# Designing a minibinder for the anthranilate 1,2-dioxygenase small subunit

The target is the small subunit of anthranilate 1,2-dioxygenase from Burkholderiaceae.

Target sequence: MLESSELYHRVRPLYDAYADCIDEERYDEWPEFFEDVCFYQITTREAYRASMPIGIIQCNSKGMLIDRINSMRKANIFEPQRYRHLLGALHVESADDGTIHARMGFAVVRILESGDSMLFLSGIWRDEIVETAEGLRFRKKLTVLDSSRVDTLIVVPV

Starting binder: MSEKNKKILDLLLDLYYDVEEYGEKNGAAGRYDVMDRVMLKMHNLAFHASPERMIEALRDFVEQFREENEEIGDILQEYLDKIEEAANQ

The predicted pose of the binder on its target:
């Protein structure tokens, strides 16, 4: 109980900073939340339940995360947009090897330059986090969307 | 989802990393446009569409991306050929 509470208070600030980074459009800082060798995937509930190895978005290194940010900035075909993350309950536990397993529900409001805002995504993060000399970093961030369909491309990091 | 559609998605994993390798070598922003569009369409189809519909959608991507980037189109064509061969097994 106390140890679980202590782990929670170590981990929750990572998620708060992560969401703030994206929502404040500090995209160059986003890859630094991850280890050099990492796994970042966005998938659907049906694909997750079927144990599919590939998601609708998938990166297996920090280099790929950096490349996604560079690509986002070069592509003028997407309407400018902002995210607002709404973070839910966080559940954490430590594995025997010290890896932290975290699960957090979330929703994302998308705001367009028109001023229109909408509930864009909802789902759960199923993450693995490790302690490094520079703090906590994601080794794995698995986004499982509640929807079975996504009608538009996901351009901004989730 | 059908077992053939699962196999198609598994082969698309190799495609995903081949397109990443192409983009790394060439600095092409288009690699994420290809991957995101293909993956989104394939996931939207996989649970409810026939394998034939999945292959048809991939053919459409090959034609489209050859017009935009011939090398990406060639990579997609290689995987389309592999998928069609696997579907006929």
């Amino acid at each position: 109980m106390l140890e679980s509470s202590e782990l929670y208070h170590r981990v929750r600030p990572l998620y708060d900073a992560y969401a703030d980074c994206i929502d404040e459009e500090r995209y160059d800082e986003w890859p630094e939340f991850f280890e050099d060798v990492c796994f970042y995937q966005i998938t659907t509930r049906e694909a997750y339940r079927a144990s599919m190895p590939i998601g609708i978005i998938q990166c297996n290194s920090k280099g790929m995360l950096i490349d996604r940010i560079n690509s986002m900035r070069k592509a003028n075909i997407f309407e400018p947009q902002r995210y607002r993350h709404l973070l839910g309950a966080l559940h954490v536990e430590s594995a025997d090897d010290g890896t932290i397993h975290a699960r957090m529900g979330f929703a994302v409001v998308r705001i367009l330059e028109s001023g229109d805002s909408m509930l864009f995504l909802s789902g759960i993060w199923r993450d693995e986090i490790v302690e490094t000399a520079e703090g906590l970093r994601f080794r794995k961030k698995l986004t499982v969307l509640d929807s079975s369909r996504v009608d538009t491309l996901i351009v901004v990091p989730v | 989802m059908s077992e053939k559609n699962k196999k198609i998605l598994d082969l698309l994993l190799d495609l995903y990393y081949d397109v990443e390798e192409y983009g790394e070598k060439n600095g092409a922003a288009g690699r994420y446009d290809v991957m995101d569009r293909v993956m989104l369409k394939m996931h939207n189809l996989a649970f409810h569409a026939s394998p034939e519909r999945m292959i048809e959608a991939l053919r459409d991507f090959v034609e489209q991306f050859r017009e935009e980037n011939e090398e990406i189109g060639d990579i997609l064509q290689e995987y389309l050929d592999k998928i069609e061969e696997a579907a006929n097994q």

All structures and binding effects described here are computed, and none is measured.

## The binder's two helices

What does D36N do to the starting design, where binder Asp36 forms a salt bridge with target Arg68? It is predicted to destabilize the complex greatly, leaving no reliable binding pose. Asparagine is similar in size but neutral, so the charge probably matters.

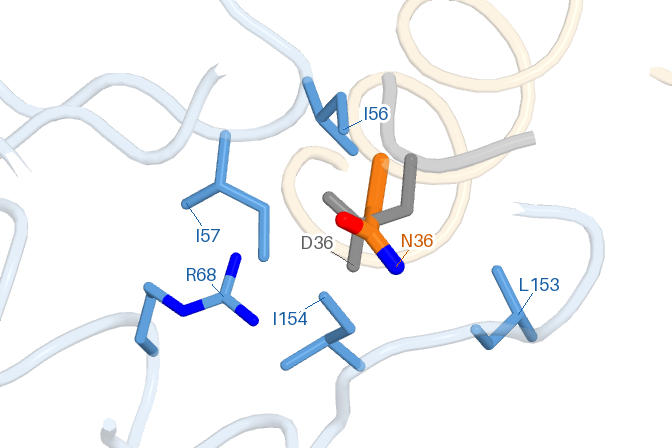
D36N near target Arg68, with the old side chain gray, the new one orange and target residues blue. Only one of the repeated predictions is pictured each time, with dashes for its possible hydrogen bonds; the text goes by what most predictions agree on, which may be fewer bonds.

Binder Lys6 grazes target Ala50, while binder Arg31 makes a salt bridge with target Asp67. What follows from K6R+R31L? The pair is predicted to stabilize the complex and becomes the current lead. Arg6 hydrogen-bonds to the backbone of target Ala50 and Ser51 and rests against Pro53, while Leu31 makes no lasting contact. Arginine's several hydrogen-bond donors may suit this stretch, though neither replacement is tested alone.

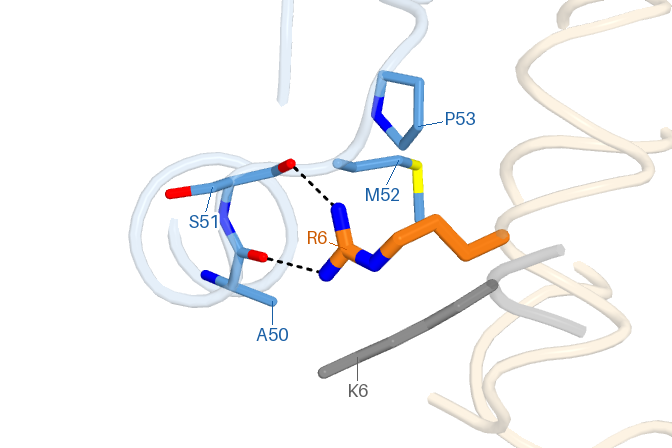
K6R beside target Ala50, Ser51 and Pro53.

What about A29Y, where the current lead's alanine has no persistent target contact? This variant is predicted to stabilize the complex and is carried forward. Tyr29 lies against target Asn70, Ser71 and Lys74, and its backbone hydrogen-bonds to Ser71. The ring likely covers helix surface that alanine cannot reach.

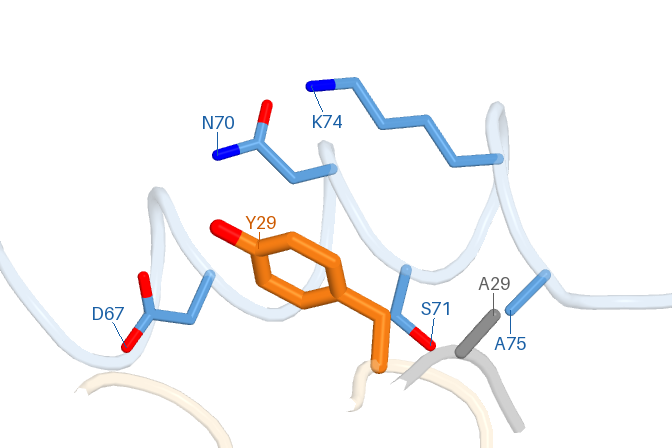
A29Y beside target Asn70, Ser71 and Lys74.

## Around target residues 52 to 56

How does L12N+L40F fare, given that binder Leu12 only brushes target Ile54 and binder Leu40 nestles among target Ile56, Val150, Thr152 and Leu153? Severe destabilization of the complex is predicted, with no dependable pose. Lost hydrophobicity at 12, crowding at 40, or both could be responsible.

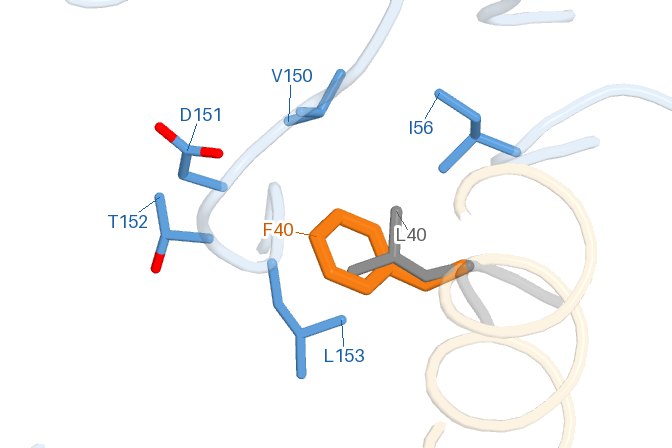
L40F among target Ile56, Val150, Thr152 and Leu153.

Binder Leu9 sits against target Met52, Pro53 and Ile54. What is the effect of L9E? It is predicted to destabilize the complex sharply, and the binder finds no convincing placement. Pressing a charge against this nonpolar patch probably costs hydration without offering a partner in return.

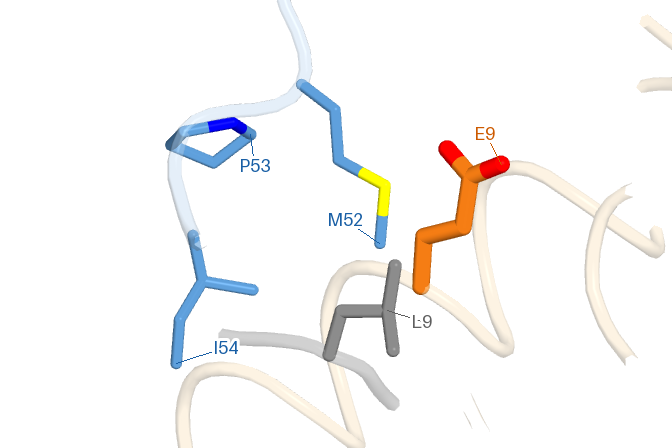
L9E facing target Met52, Pro53 and Ile54.

What happens with D33P+M39Q, when binder Asp33 skims target Phe78 and Leu153, and binder Met39 contacts target Ile54? Together they are predicted to destabilize the complex strongly. Pro33 just reaches target Ser71, and Gln39 hydrogen-bonds to the backbone of target Gly55, but binder Arg6 loses its hydrogen bonds to the target. Proline may distort the second helix, or glutamine may suit the nonpolar surroundings poorly.

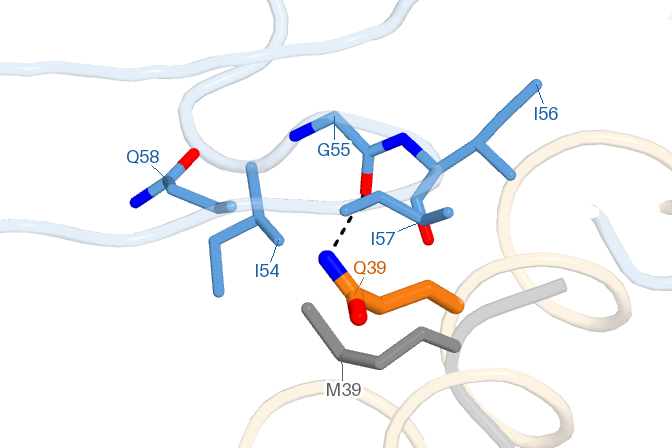
M39Q beside target Ile54, Gly55 and Ile56.

Binder Tyr32 leans on target Asp67 and Ser71. Binder His43 hydrogen-bonds to target Thr43 and touches Thr44, Met52, Ile54, Gly55 and Ile56. Where does Y32W+H43V lead? The prediction is a greatly destabilized complex. Trp32 adds contact with target Arg68, but Val43 retains only target Met52 and Ile54. Losing histidine's reach and hydrogen bond is a plausible cause, though tryptophan may contribute.

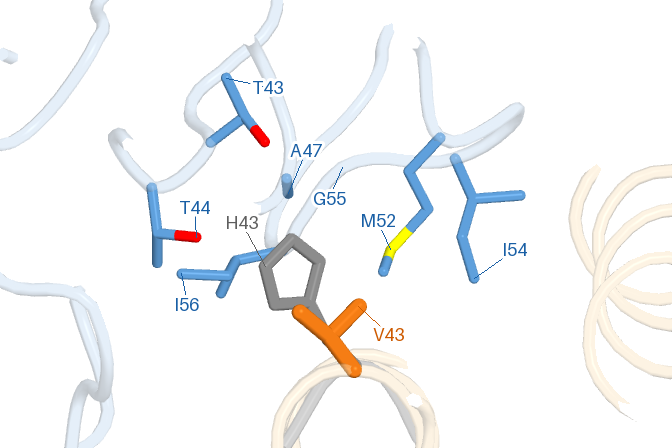
H43V near target Thr43, Thr44, Met52 and Ile54.

Does M1L matter, at the binder residue that touches target Met52? The predicted stability of the complex is essentially unchanged, and the current lead keeps methionine. Leucine makes the same contact, suggesting that either nonpolar side chain serves.

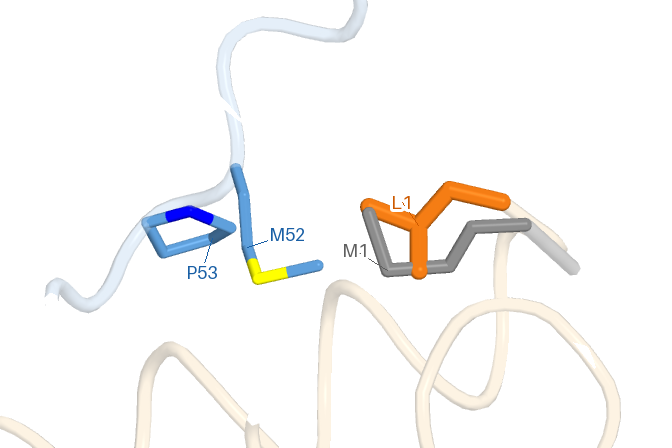
M1L next to target Met52 and Pro53.

## Target residues 149 to 153 and the Gln58 region

What does L40M do to the site where binder Leu40 meets target Ile56, Val150, Thr152 and Leu153? It is predicted to destabilize the complex. Met40 picks up target Asp151 but loses Ile56, so branched leucine probably fills this space better.

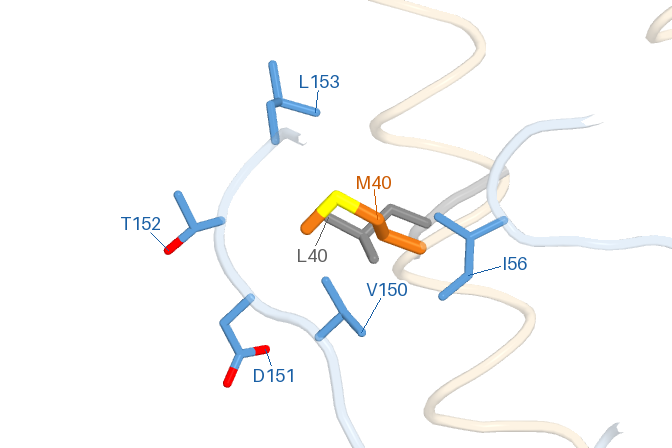
L40M among target Ile56 and Val150 through Leu153.

And L40Y, replacing the same leucine with its same neighbours? Here the predicted destabilization of the complex is large. Tyr40 hydrogen-bonds to the backbone of target Val150 and Asp151, yet gives up Ile56 and Thr152. Close nonpolar fit appears to outweigh added hydrogen bonds, which is also consistent with the methionine and phenylalanine variants.

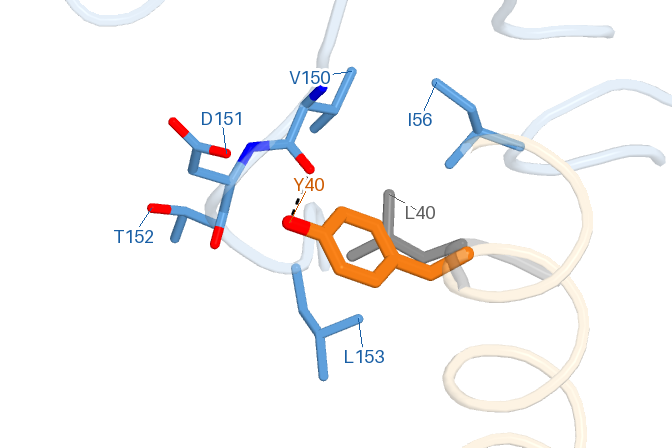
L40Y among target Ile56 and Val150 through Leu153.

Binder Tyr17 hydrogen-bonds to target Gln58 and lies against Asn60 and Met64. How does Y17H compare? It is predicted to destabilize the complex substantially. His17 hydrogen-bonds to target Asn60 but loses Gln58 and Met64, perhaps because the smaller ring cannot span them.

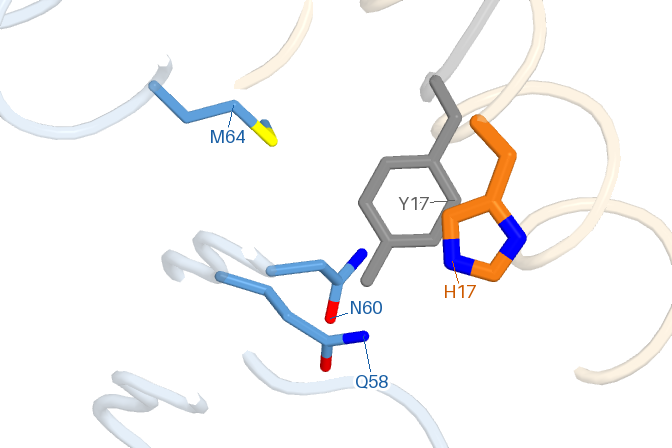
Y17H near target Gln58, Asn60 and Met64.

What comes of N44F, where binder Asn44 touches target Arg149 and hydrogen-bonds to the backbone of Val150? The complex is predicted to be heavily destabilized, and no trustworthy pose emerges. Phenylalanine cannot supply that hydrogen bond and may be too bulky.

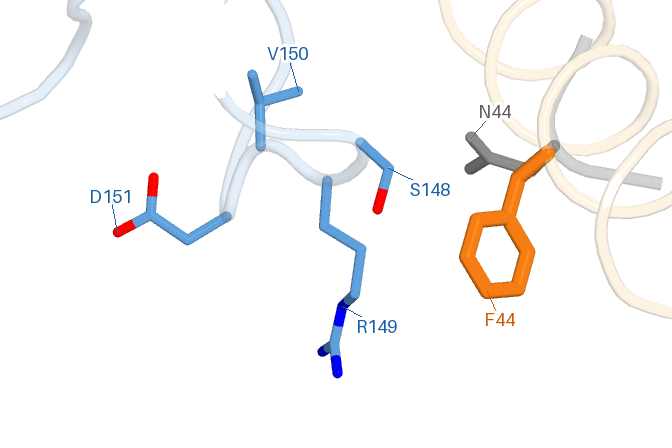
N44F beside target Arg149 and Val150.

Binder Arg37 rests on target Leu153. What does R37I bring? It is predicted to destabilize the complex drastically, with no well-defined pose. Isoleucine would seem a natural partner for leucine, so the contacts do not explain this result.

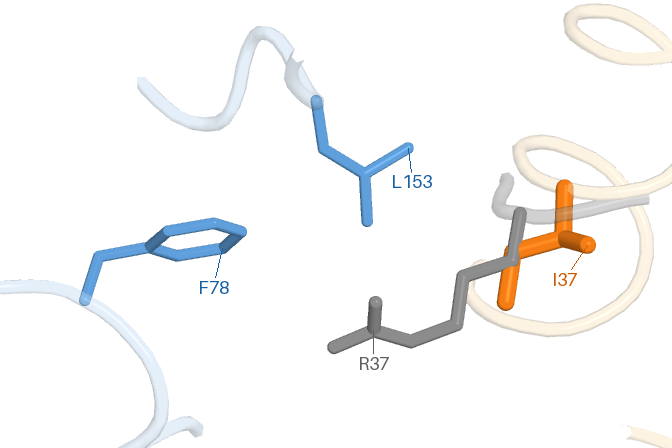
R37I near target Phe78 and Leu153.

## Target Ile54 and neighbouring surfaces

How does L12F+F47L perform, when binder Leu12 grazes target Ile54 and binder Phe47 covers target Glu46, Ala47, Ala50 and Met52? The combination is predicted to stabilize the complex and becomes the current lead. Phe12 now packs against target Ile54, while Leu47 keeps target Glu46 and Met52. Binder Ala46 gains contact with target Met52, and binder His48 hydrogen-bonds to target Glu46, although binder Tyr16 loses its bond to target Gln58. Fuller coverage of Ile54 or a resettled binder loop could explain the gain, but the two replacements cannot be separated.

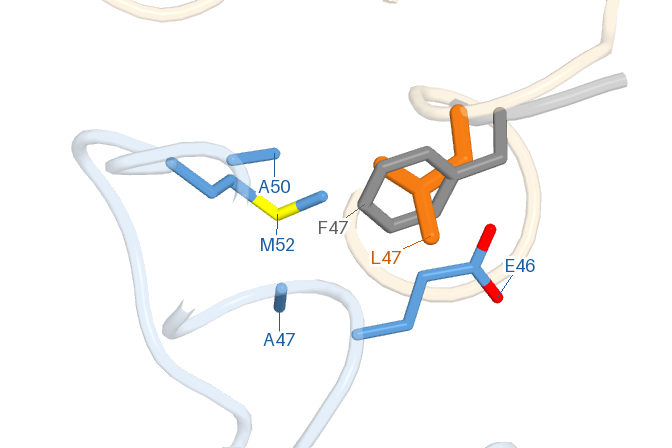
F47L beside target Glu46, Ala47, Ala50 and Met52.

Binder Met39 contacts target Ile54, and binder Asn44 engages target Arg149 and Val150. What does M39F+N44Y do? This variant is predicted to destabilize the complex greatly. Phe39 still touches Ile54 and Tyr44 still touches Arg149, but the hydrogen bond to Val150 disappears, as do those from binder Arg6 to the target. The earlier N44F result casts suspicion on a ring at 44, without clearing Phe39.

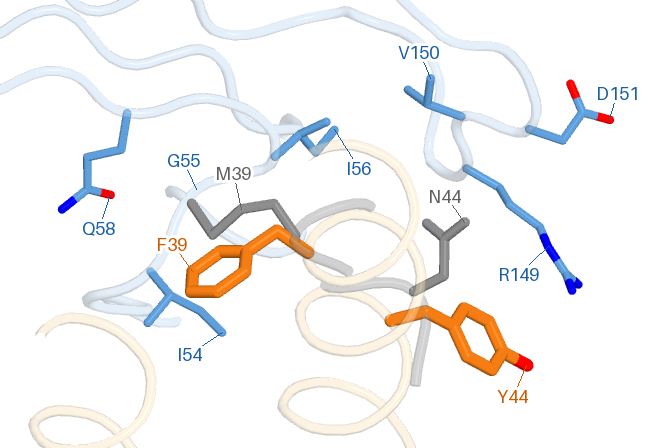
M39F+N44Y near target Ile54, Arg149 and Val150.

## What this target wants from a binder

The best design carries K6R+L12F+A29Y+R31L+F47L and is predicted to form a far more stable complex than the starting binder, with a confidently modelled interface.

Final binder: MSEKNRKILDLFLDLYYDVEEYGEKNGAYGLYDVMDRVMLKMHNLALHASPERMIEALRDFVEQFREENEEIGDILQEYLDKIEEAANQ

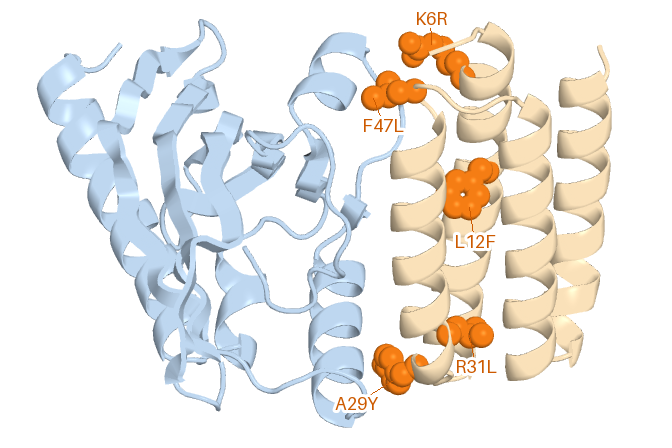
The whole final complex, with the target pale blue, the binder pale orange and side chains that differ from the start as orange spheres.

The predictions favor nonpolar coverage of target Met52, Pro53 and Ile54, here supplied by binder Leu9, Phe12, Leu13 and Met39. They also favor leucine at binder position 40, bridging target Ile56 and the Val150 to Leu153 loop.

Around this core, they favor an acid at binder position 36 for target Arg68, tyrosine at 17 for Gln58 and Met64, tyrosine at 29 for the helix around Ser71, and a small hydrogen-bonding side chain at 44 for the Val150 backbone. Binder Arg37 is worth keeping, for unclear reasons. Support for binder Arg6, Phe12, Leu31, Met39, His43 and Leu47 comes only from paired replacements.

The computed results argue against a negative charge at binder position 9, a neutral amide at 36, methionine at 40, and aromatic rings at 40 or 44. A new hydrogen bond that comes at the cost of established packing is generally predicted to be a poor trade.